# Mutating a minibinder against a nuclear transport factor 2 family protein

This site posed a problem of mixed chemistry: aromatic and aliphatic side chains, which favor burial, lay beside charged and polar groups, which need water or a partner. The target was a nuclear transport factor 2 family protein from a Xanthomonadales bacterium, possibly a single domain of it, and the binder was a 67-residue miniprotein.

Target sequence: MWALLLTLLLVGCASTSPSSSGRSTGSTAAVVQGYEAAFNAHSPEQVGRWLHEELSWLAIDGDQVRVEARGRAAMLQWLHGYFAQLPDVRAQIETFHGDGRYVAVHECLSWRHEGQARQQCAHGTYEIDNGLIRRVWYWPVEG

Starting binder: SEEEIKEAEELFFEAYRDVKRLKKKLKKTKSGFRRVLIIAQIDRLISFMKRAAQILGEEAEQEIANL

Backbone model:
């Protein structure tokens, strides 16, 4: 005697509420992520592909802004020495509230000394011009 | 040996002075990238001082702890 198996395929509505993490996924965030990957490859040449020729790398100190590096060429020269001195340094950059030109970040540098982890983080803002990093402002280091 | 102790002591004092100088520089340095380099330099000098202290004894180890 027959038994009807009713397989009801419920097409579930995939009503996924987006997680409100505040992260940006725009084109400016993609540039920062490309820079992050190149930095973590420890390749000044790959990093240079994300940098505007007239790059300004800036530090905020209260009401003052200091130029830490000016120009793509100077930054790449500095990075050669940086990676030589910090062979295991890595960047981890979270992006927030970006638009077509600016993106806010929380950026951490991690490295090791004799197996011990070290980390230092700061907030910052990247300015993107035609897919290239034109300026970065860093707030004072946290902690 | 006596020569090893003298050399270790001279290098220990040089490293100690360098660590103090770098700690002062770190207080004045606001750039995160530059601070990471200074911290790494201090770490390497302290590691060297700990190795020298194995030859020099507890007084040297106590000087490191006071940094």
């Amino acid at each position: 005697m027959w038994a009807l198996l009713l397989t009801l395929l419920l097409v579930g509505c995939a009503s996924t509420s987006p997680s409100s993490s505040g992260r940006s996924t725009g084109s400016t965030a993609a540039v920062v992520q490309g820079y992050e990957a190149a930095f973590n490859a420890h390749s000044p040449e790959q990093v240079g592909r994300w940098l505007h020729e007239e790059l300004s790398w800036l530090a905020i100190d209260g009401d003052q802004v200091r130029v830490e590096a000016r120009g793509r060429a100077a930054m790449l020269q500095w990075l050669h020495g940086y990676f030589a001195q910090l062979p295991d340094v890595r960047a981890q950059i979270e992006t927030f509230h970006g638009d077509g030109r600016y993106v806010a970040v929380h950026e951490c540098l991690s490295w090791r000394h004799e197996g011990q982890a070290r980390q230092q983080c700061a907030h910052g803002t990247y300015e993107i011009d035609n897919g290239l990093i034109r300026r970065v402002w860093y707030w004072p280091v946290e902690g | 040996s006596e020569e090893e102790i003298k050399e270790a002591e001279e290098l220990f004092f040089e490293a100690y002075r360098d660590v103090k100088r770098l700690k002062k520089k770190l207080k004045k340095t606001k750039s995160g990238f530059r601070r990471v380099l200074i911290i790494a330099q201090i770490d390497r000098l302290i590691s060297f001082m700990k190795r020298a202290a194995q030859i020099l004894g507890e007084e040297a180890e106590q000087e490191i702890a006071n940094l």

All structures and outcomes came from comparing computed interfaces, and none was measured. Each mutant was built on the running best and judged against it.

## Phenylalanine 33 to glutamine

This mutant was about even with the start as a predicted binder. In the binder's second helix, Phe33 had packed against the target's Phe39, Trp57, Trp78, Tyr82, Leu109 and Tyr138. Glutamine lost Phe39 and Tyr138 but hydrogen-bonded to Tyr35, while binder Lys30 gained a salt bridge to target Asp61. Those gains may have offset the lost packing.

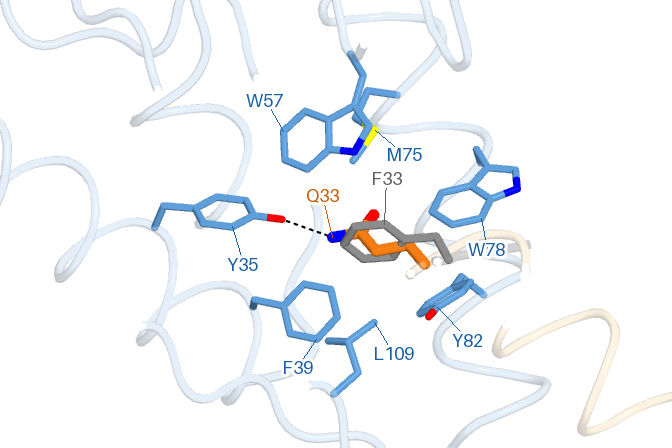
Phenylalanine 33 to glutamine near target Tyr35, Trp78 and Tyr82, with the old side chain gray, the new one orange and target residues blue. In every panel, a dashed line is a polar contact in that particular model; the text follows the consensus of the predictions, so the two can differ.

## Isoleucine 39 to methionine

Predicted binding was essentially unchanged. Ile39, in the same helix, rested on target Trp111. The longer, more flexible methionine kept that contact and also reached Gln120, without evident benefit.

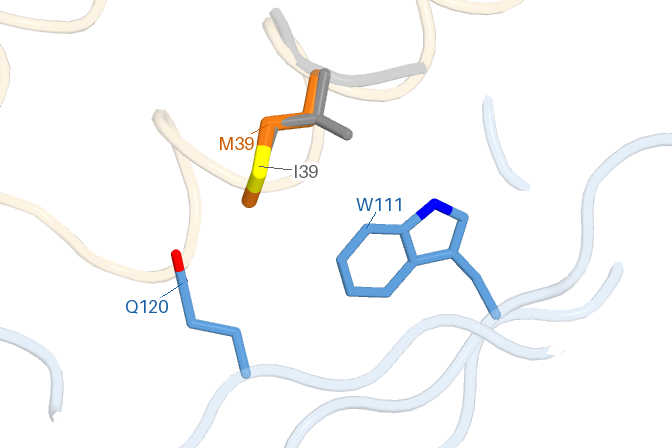
Isoleucine 39 to methionine beside target Trp111 and Gln120.

## Arginine 44 to methionine

The result was a poorer predicted binder. Arg44, further along the helix, had only grazed target Gln85 and His113, yet the mutant could not be docked with confidence. Such light contact did not explain the loss.

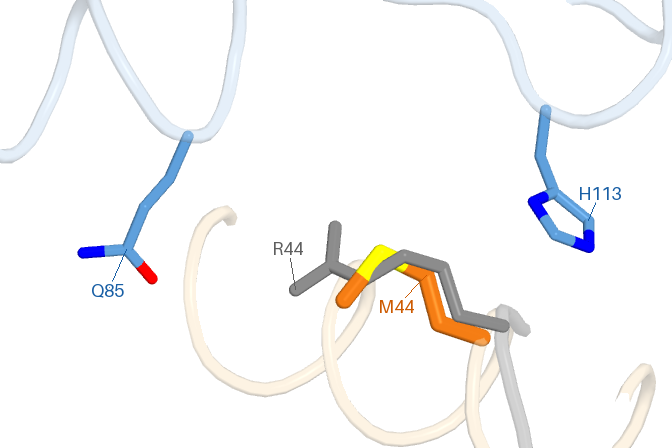
Arginine 44 to methionine near target Gln85 and His113.

## Valine 36 to threonine

Threonine made neither a better nor a poorer predicted binder. Val36, in the second helix, sat against target Leu86, Leu109, Trp111 and Gln120. The similarly shaped threonine lost Leu86 but hydrogen-bonded to Tyr82. Binder Ile39 now touched Gln120, while Gly32 lost its backbone hydrogen bond to that residue.

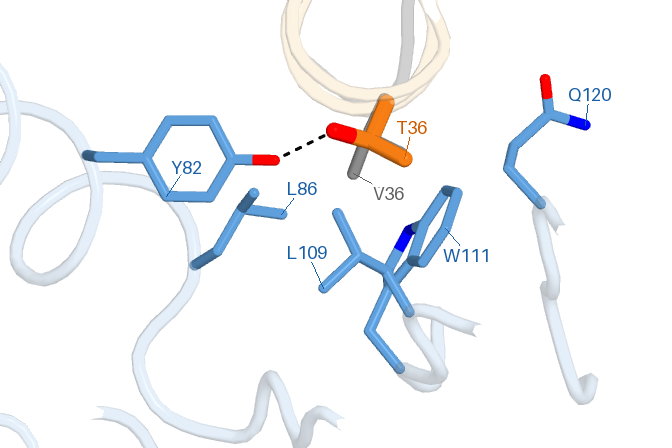
Valine 36 to threonine among target Tyr82, Leu86, Leu109, Trp111 and Gln120.

## Aspartate 43 to serine

This mutant was a far poorer predicted binder. Asp43, on the same helix, had formed a salt bridge with target Arg118, lain against His113 and bonded to it through the backbone. Serine left the binder's placement uncertain, perhaps because it offered neither the charge nor much contact surface.

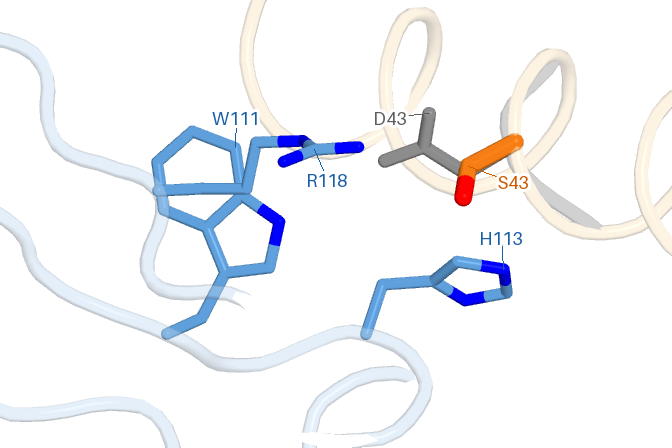
Aspartate 43 to serine, laid onto the earlier design's pose, near target His113 and Arg118.

## Aspartate 43 to tyrosine

Tyrosine gave a poorer predicted binder. It offered more surface than serine but no charge to pair with target Arg118. No reliable complex emerged, so its contacts could not be read.

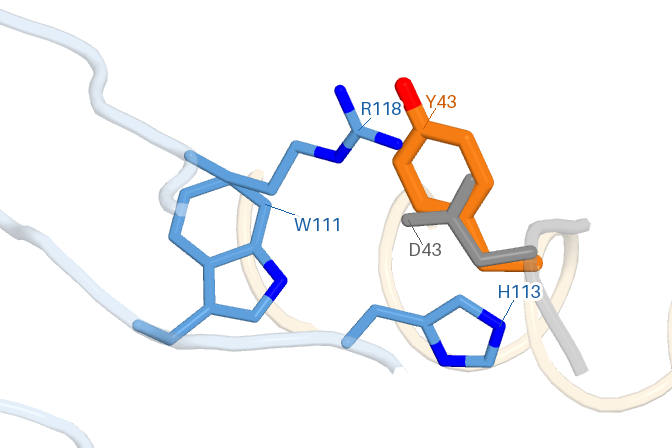
Aspartate 43 to tyrosine near target Trp111, His113 and Arg118.

## Arginine 44 to leucine

The leucine mutant was a poorer predicted binder, with no trustworthy binding arrangement. Both hydrophobic replacements had now failed, suggesting that arginine's charge or polar tip mattered more than its faint contacts with target Gln85 and His113 implied.

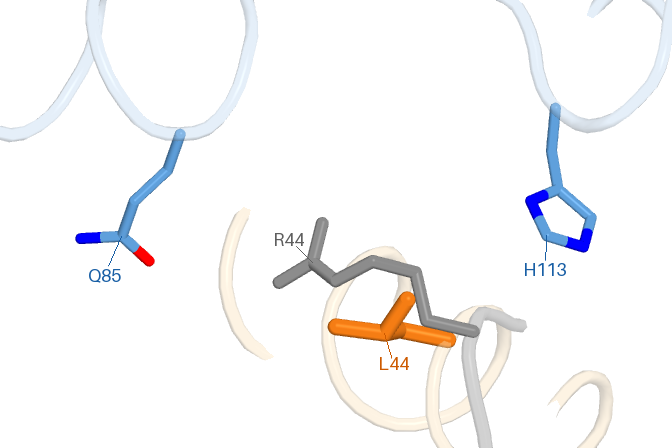
Arginine 44 to leucine near target Gln85 and His113.

## Valine 36 to phenylalanine

This mutation produced a far poorer predicted binder. Valine's packing gave way to an unresolved binding mode, probably because the ring was too large for the space beside target Leu109 and Trp111.

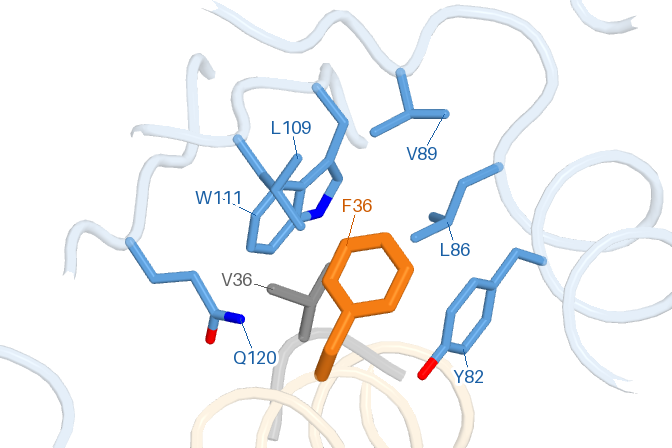
Valine 36 to phenylalanine among target Tyr82, Leu86, Leu109 and Trp111.

## Glycine 32 to histidine

The mutant was a better predicted binder and became the running best. At the start of the second helix, Gly32 had offered only a backbone hydrogen bond to target Gln120. Histidine kept it, bonded to Gln120's backbone too, and nestled against Glu107, Leu109, Gln120, Cys121, Ala122 and Val141. Its flat, polar ring apparently filled vacant space along the target's strands.

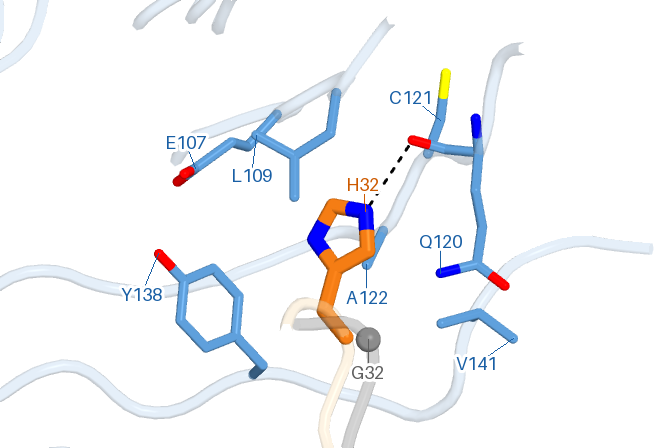
Glycine 32 to histidine against target Glu107, Leu109, Gln120, Cys121 and Ala122.

## Valine 36 to phenylalanine

With His32 present, this was again a far poorer predicted binder. The ring added target Tyr82, Leu86 and Val89 to valine's partners, but the binder shifted. Binder Lys30 and His32 found new contacts, while Ser31 left Glu68 and His32 lost Cys121 and its bond to Gln120's backbone. The extra bulk seemed to displace the helix.

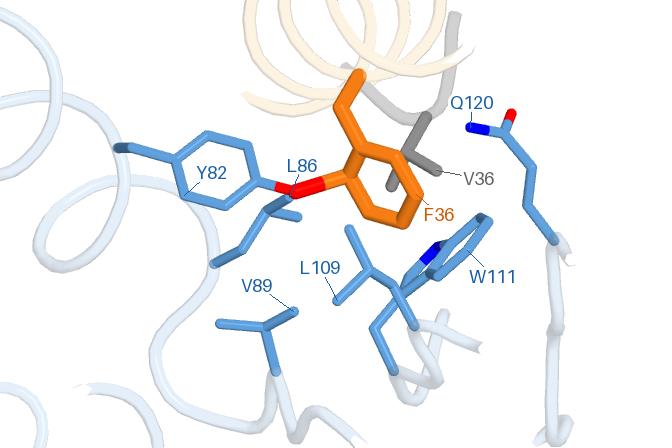
Valine 36 to phenylalanine near target Tyr82, Leu86, Val89 and Trp111.

## Alanine 40 to glycine

Glycine made a poorer predicted binder. Ala40 had brushed target Leu86 and Trp111, whereas glycine held no lasting contact. Binder His32 gained Tyr138 but lost its bond to Gln120's backbone. Glycine's flexibility may also have loosened the middle of this helix.

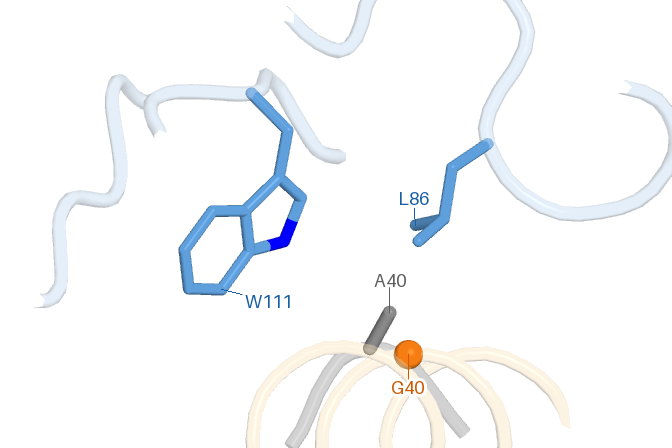
Alanine 40 to glycine near target Leu86 and Trp111.

## Aspartate 43 to tyrosine

On the His32 background, this mutant was a comparable predicted binder to the running best. Tyrosine gave up the salt bridge but lay against target Trp111, His113 and Arg118, keeping the backbone bond to His113. Binder Ala40 gained packing on Trp111, and Gln41 lost a hydrogen bond to Gln85. Perhaps packing could replace charge once His32 steadied the complex.

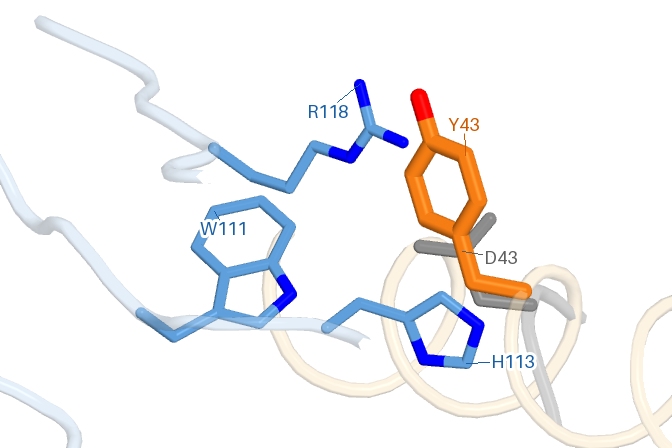
Aspartate 43 to tyrosine beside target Trp111, His113 and Arg118.

## Phenylalanine 33 to leucine

Leucine yielded a better predicted binder and was carried forward. It touched less of the target's aromatic cluster, retaining Trp78, Tyr82, Leu109 and the backbone bond to Tyr82. Binder Lys30 gained Arg66, while His32 traded Val141 for Tyr138 and moved its hydrogen bond from Gln120's backbone to its side chain. The smaller hydrophobe may have let its neighbors settle.

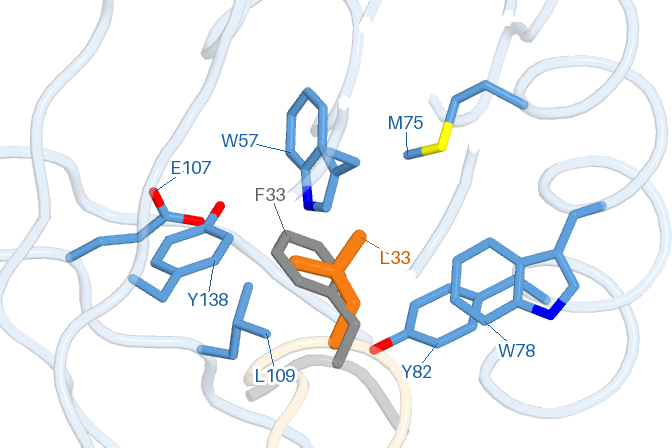
Phenylalanine 33 to leucine among target Trp57, Trp78, Tyr82, Leu109 and Tyr138.

## Serine 47 to histidine

A poorer predicted binder resulted. Late in the second helix, Ser47 had hydrogen-bonded to target His113 and Glu114. Histidine kept only Glu114, and binder Arg51 lost its salt bridge to that residue. The ring probably disturbed this polar network, outweighing a contact gained between binder Leu33 and Trp57.

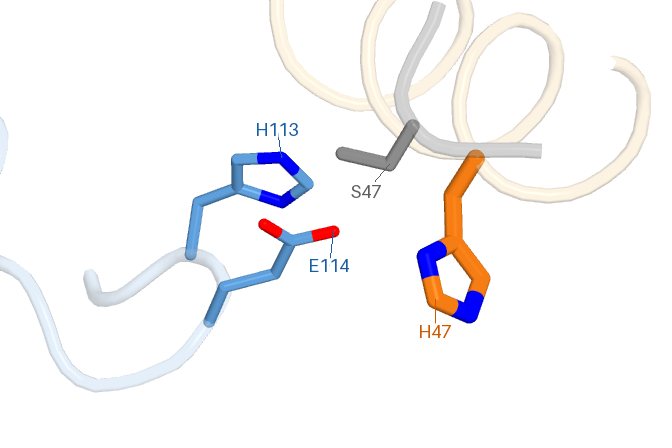
Serine 47 to histidine beside target His113 and Glu114.

## Serine 31 to glycine

This was a better predicted binder, and it replaced the running best. Ser31, in the loop before the second helix, had leaned on target Glu68. Glycine only skimmed Ala59 and Glu68, and binder Arg35 lost its hydrogen bond to Gln120. The contacts did not explain the gain, though glycine may have eased the turn into the helix.

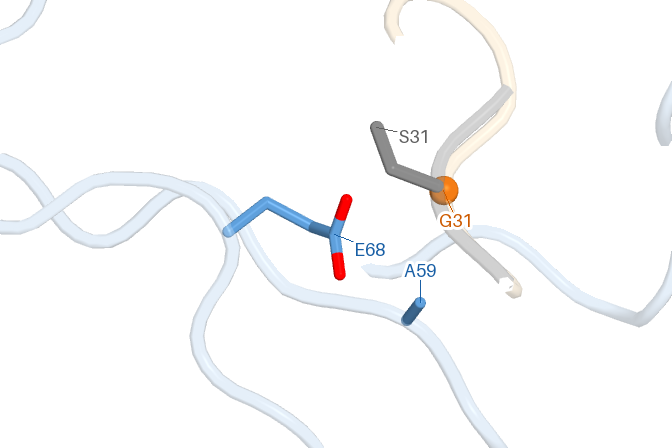
Serine 31 to glycine near target Ala59 and Glu68.

## Valine 36 to serine

Predicted binding stayed about level. Serine kept target Trp111, lost Leu109 and Gln120, and hydrogen-bonded to Tyr82 as threonine had. Binder Arg35 regained Gln120 and Ala40 packed against Leu86, while His32 rearranged its hydrogen bonds and lost Cys121. Polar bonding apparently compensated for reduced packing.

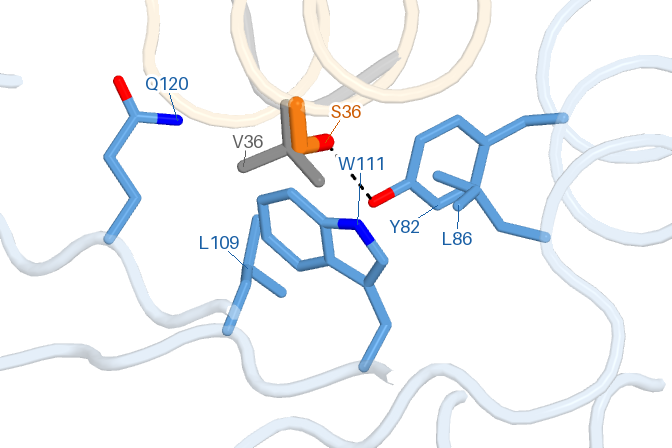
Valine 36 to serine among target Tyr82, Leu109, Trp111 and Gln120.

## Asparagine 66 to aspartate

The mutant was an equivalent predicted binder and was not kept. At the end of the binder's third helix, neither side chain made persistent contact, so the added charge had no evident partner on the target.

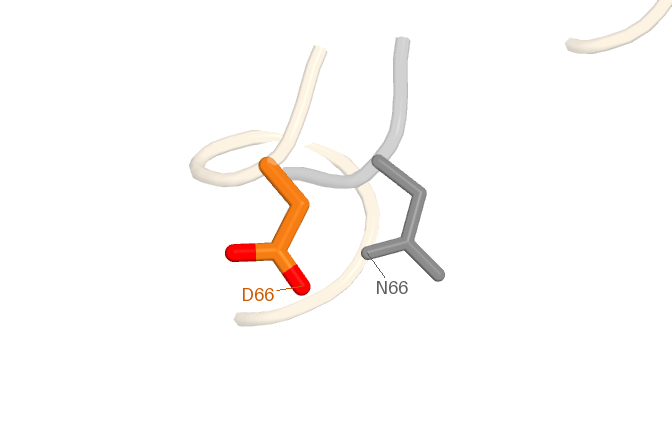
Asparagine 66 to aspartate, with no target residue close enough to be drawn.

## The final design and what the target wanted

The overall best combined serine 31 to glycine, glycine 32 to histidine and phenylalanine 33 to leucine. It was a far better predicted binder than the start, with a confidently modelled interface.

Final binder: SEEEIKEAEELFFEAYRDVKRLKKKLKKTKGHLRRVLIIAQIDRLISFMKRAAQILGEEAEQEIANL

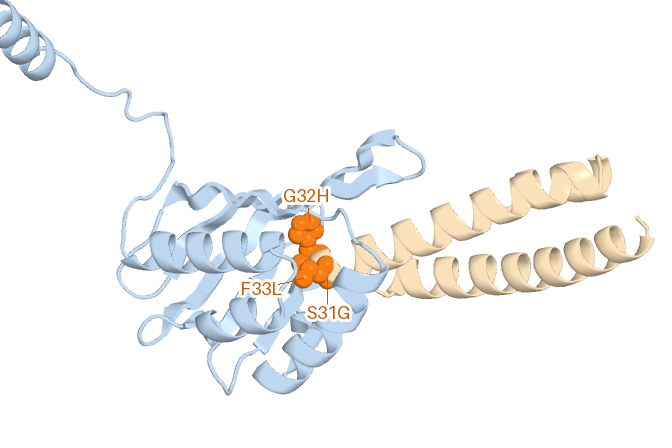
The final complex, with the target pale blue, the binder pale orange and side chains that differ from the start as orange spheres.

The binder's second helix carried most of the interface. The predictions favored glycine at 31 just before it, histidine at 32 to pack and hydrogen-bond around target Glu107 and Gln120, and leucine at 33 in the aromatic cluster around Trp78 and Tyr82. Position 36 needed a small side chain, with valine, threonine or serine all acceptable. Isoleucine or methionine suited 39, against target Trp111, and binder Leu37 supplied further packing on Tyr82 and Leu86.

Around that core, the predictions favored keeping the polar pairs: binder Asp43 with target Arg118, Arg44 with Gln85's backbone, and Ser47 with His113 and Glu114. Salt bridges from binder Lys30 to Asp61, Arg34 to Glu68 and Arg51 to Glu114 were also modelled, though those positions were never mutated.

The predictions argued against phenylalanine at 36, glycine at 40, serine at 43, methionine or leucine at 44, and histidine at 47. Tyrosine at 43 was tolerated only with His32 present, and even then brought no predicted gain.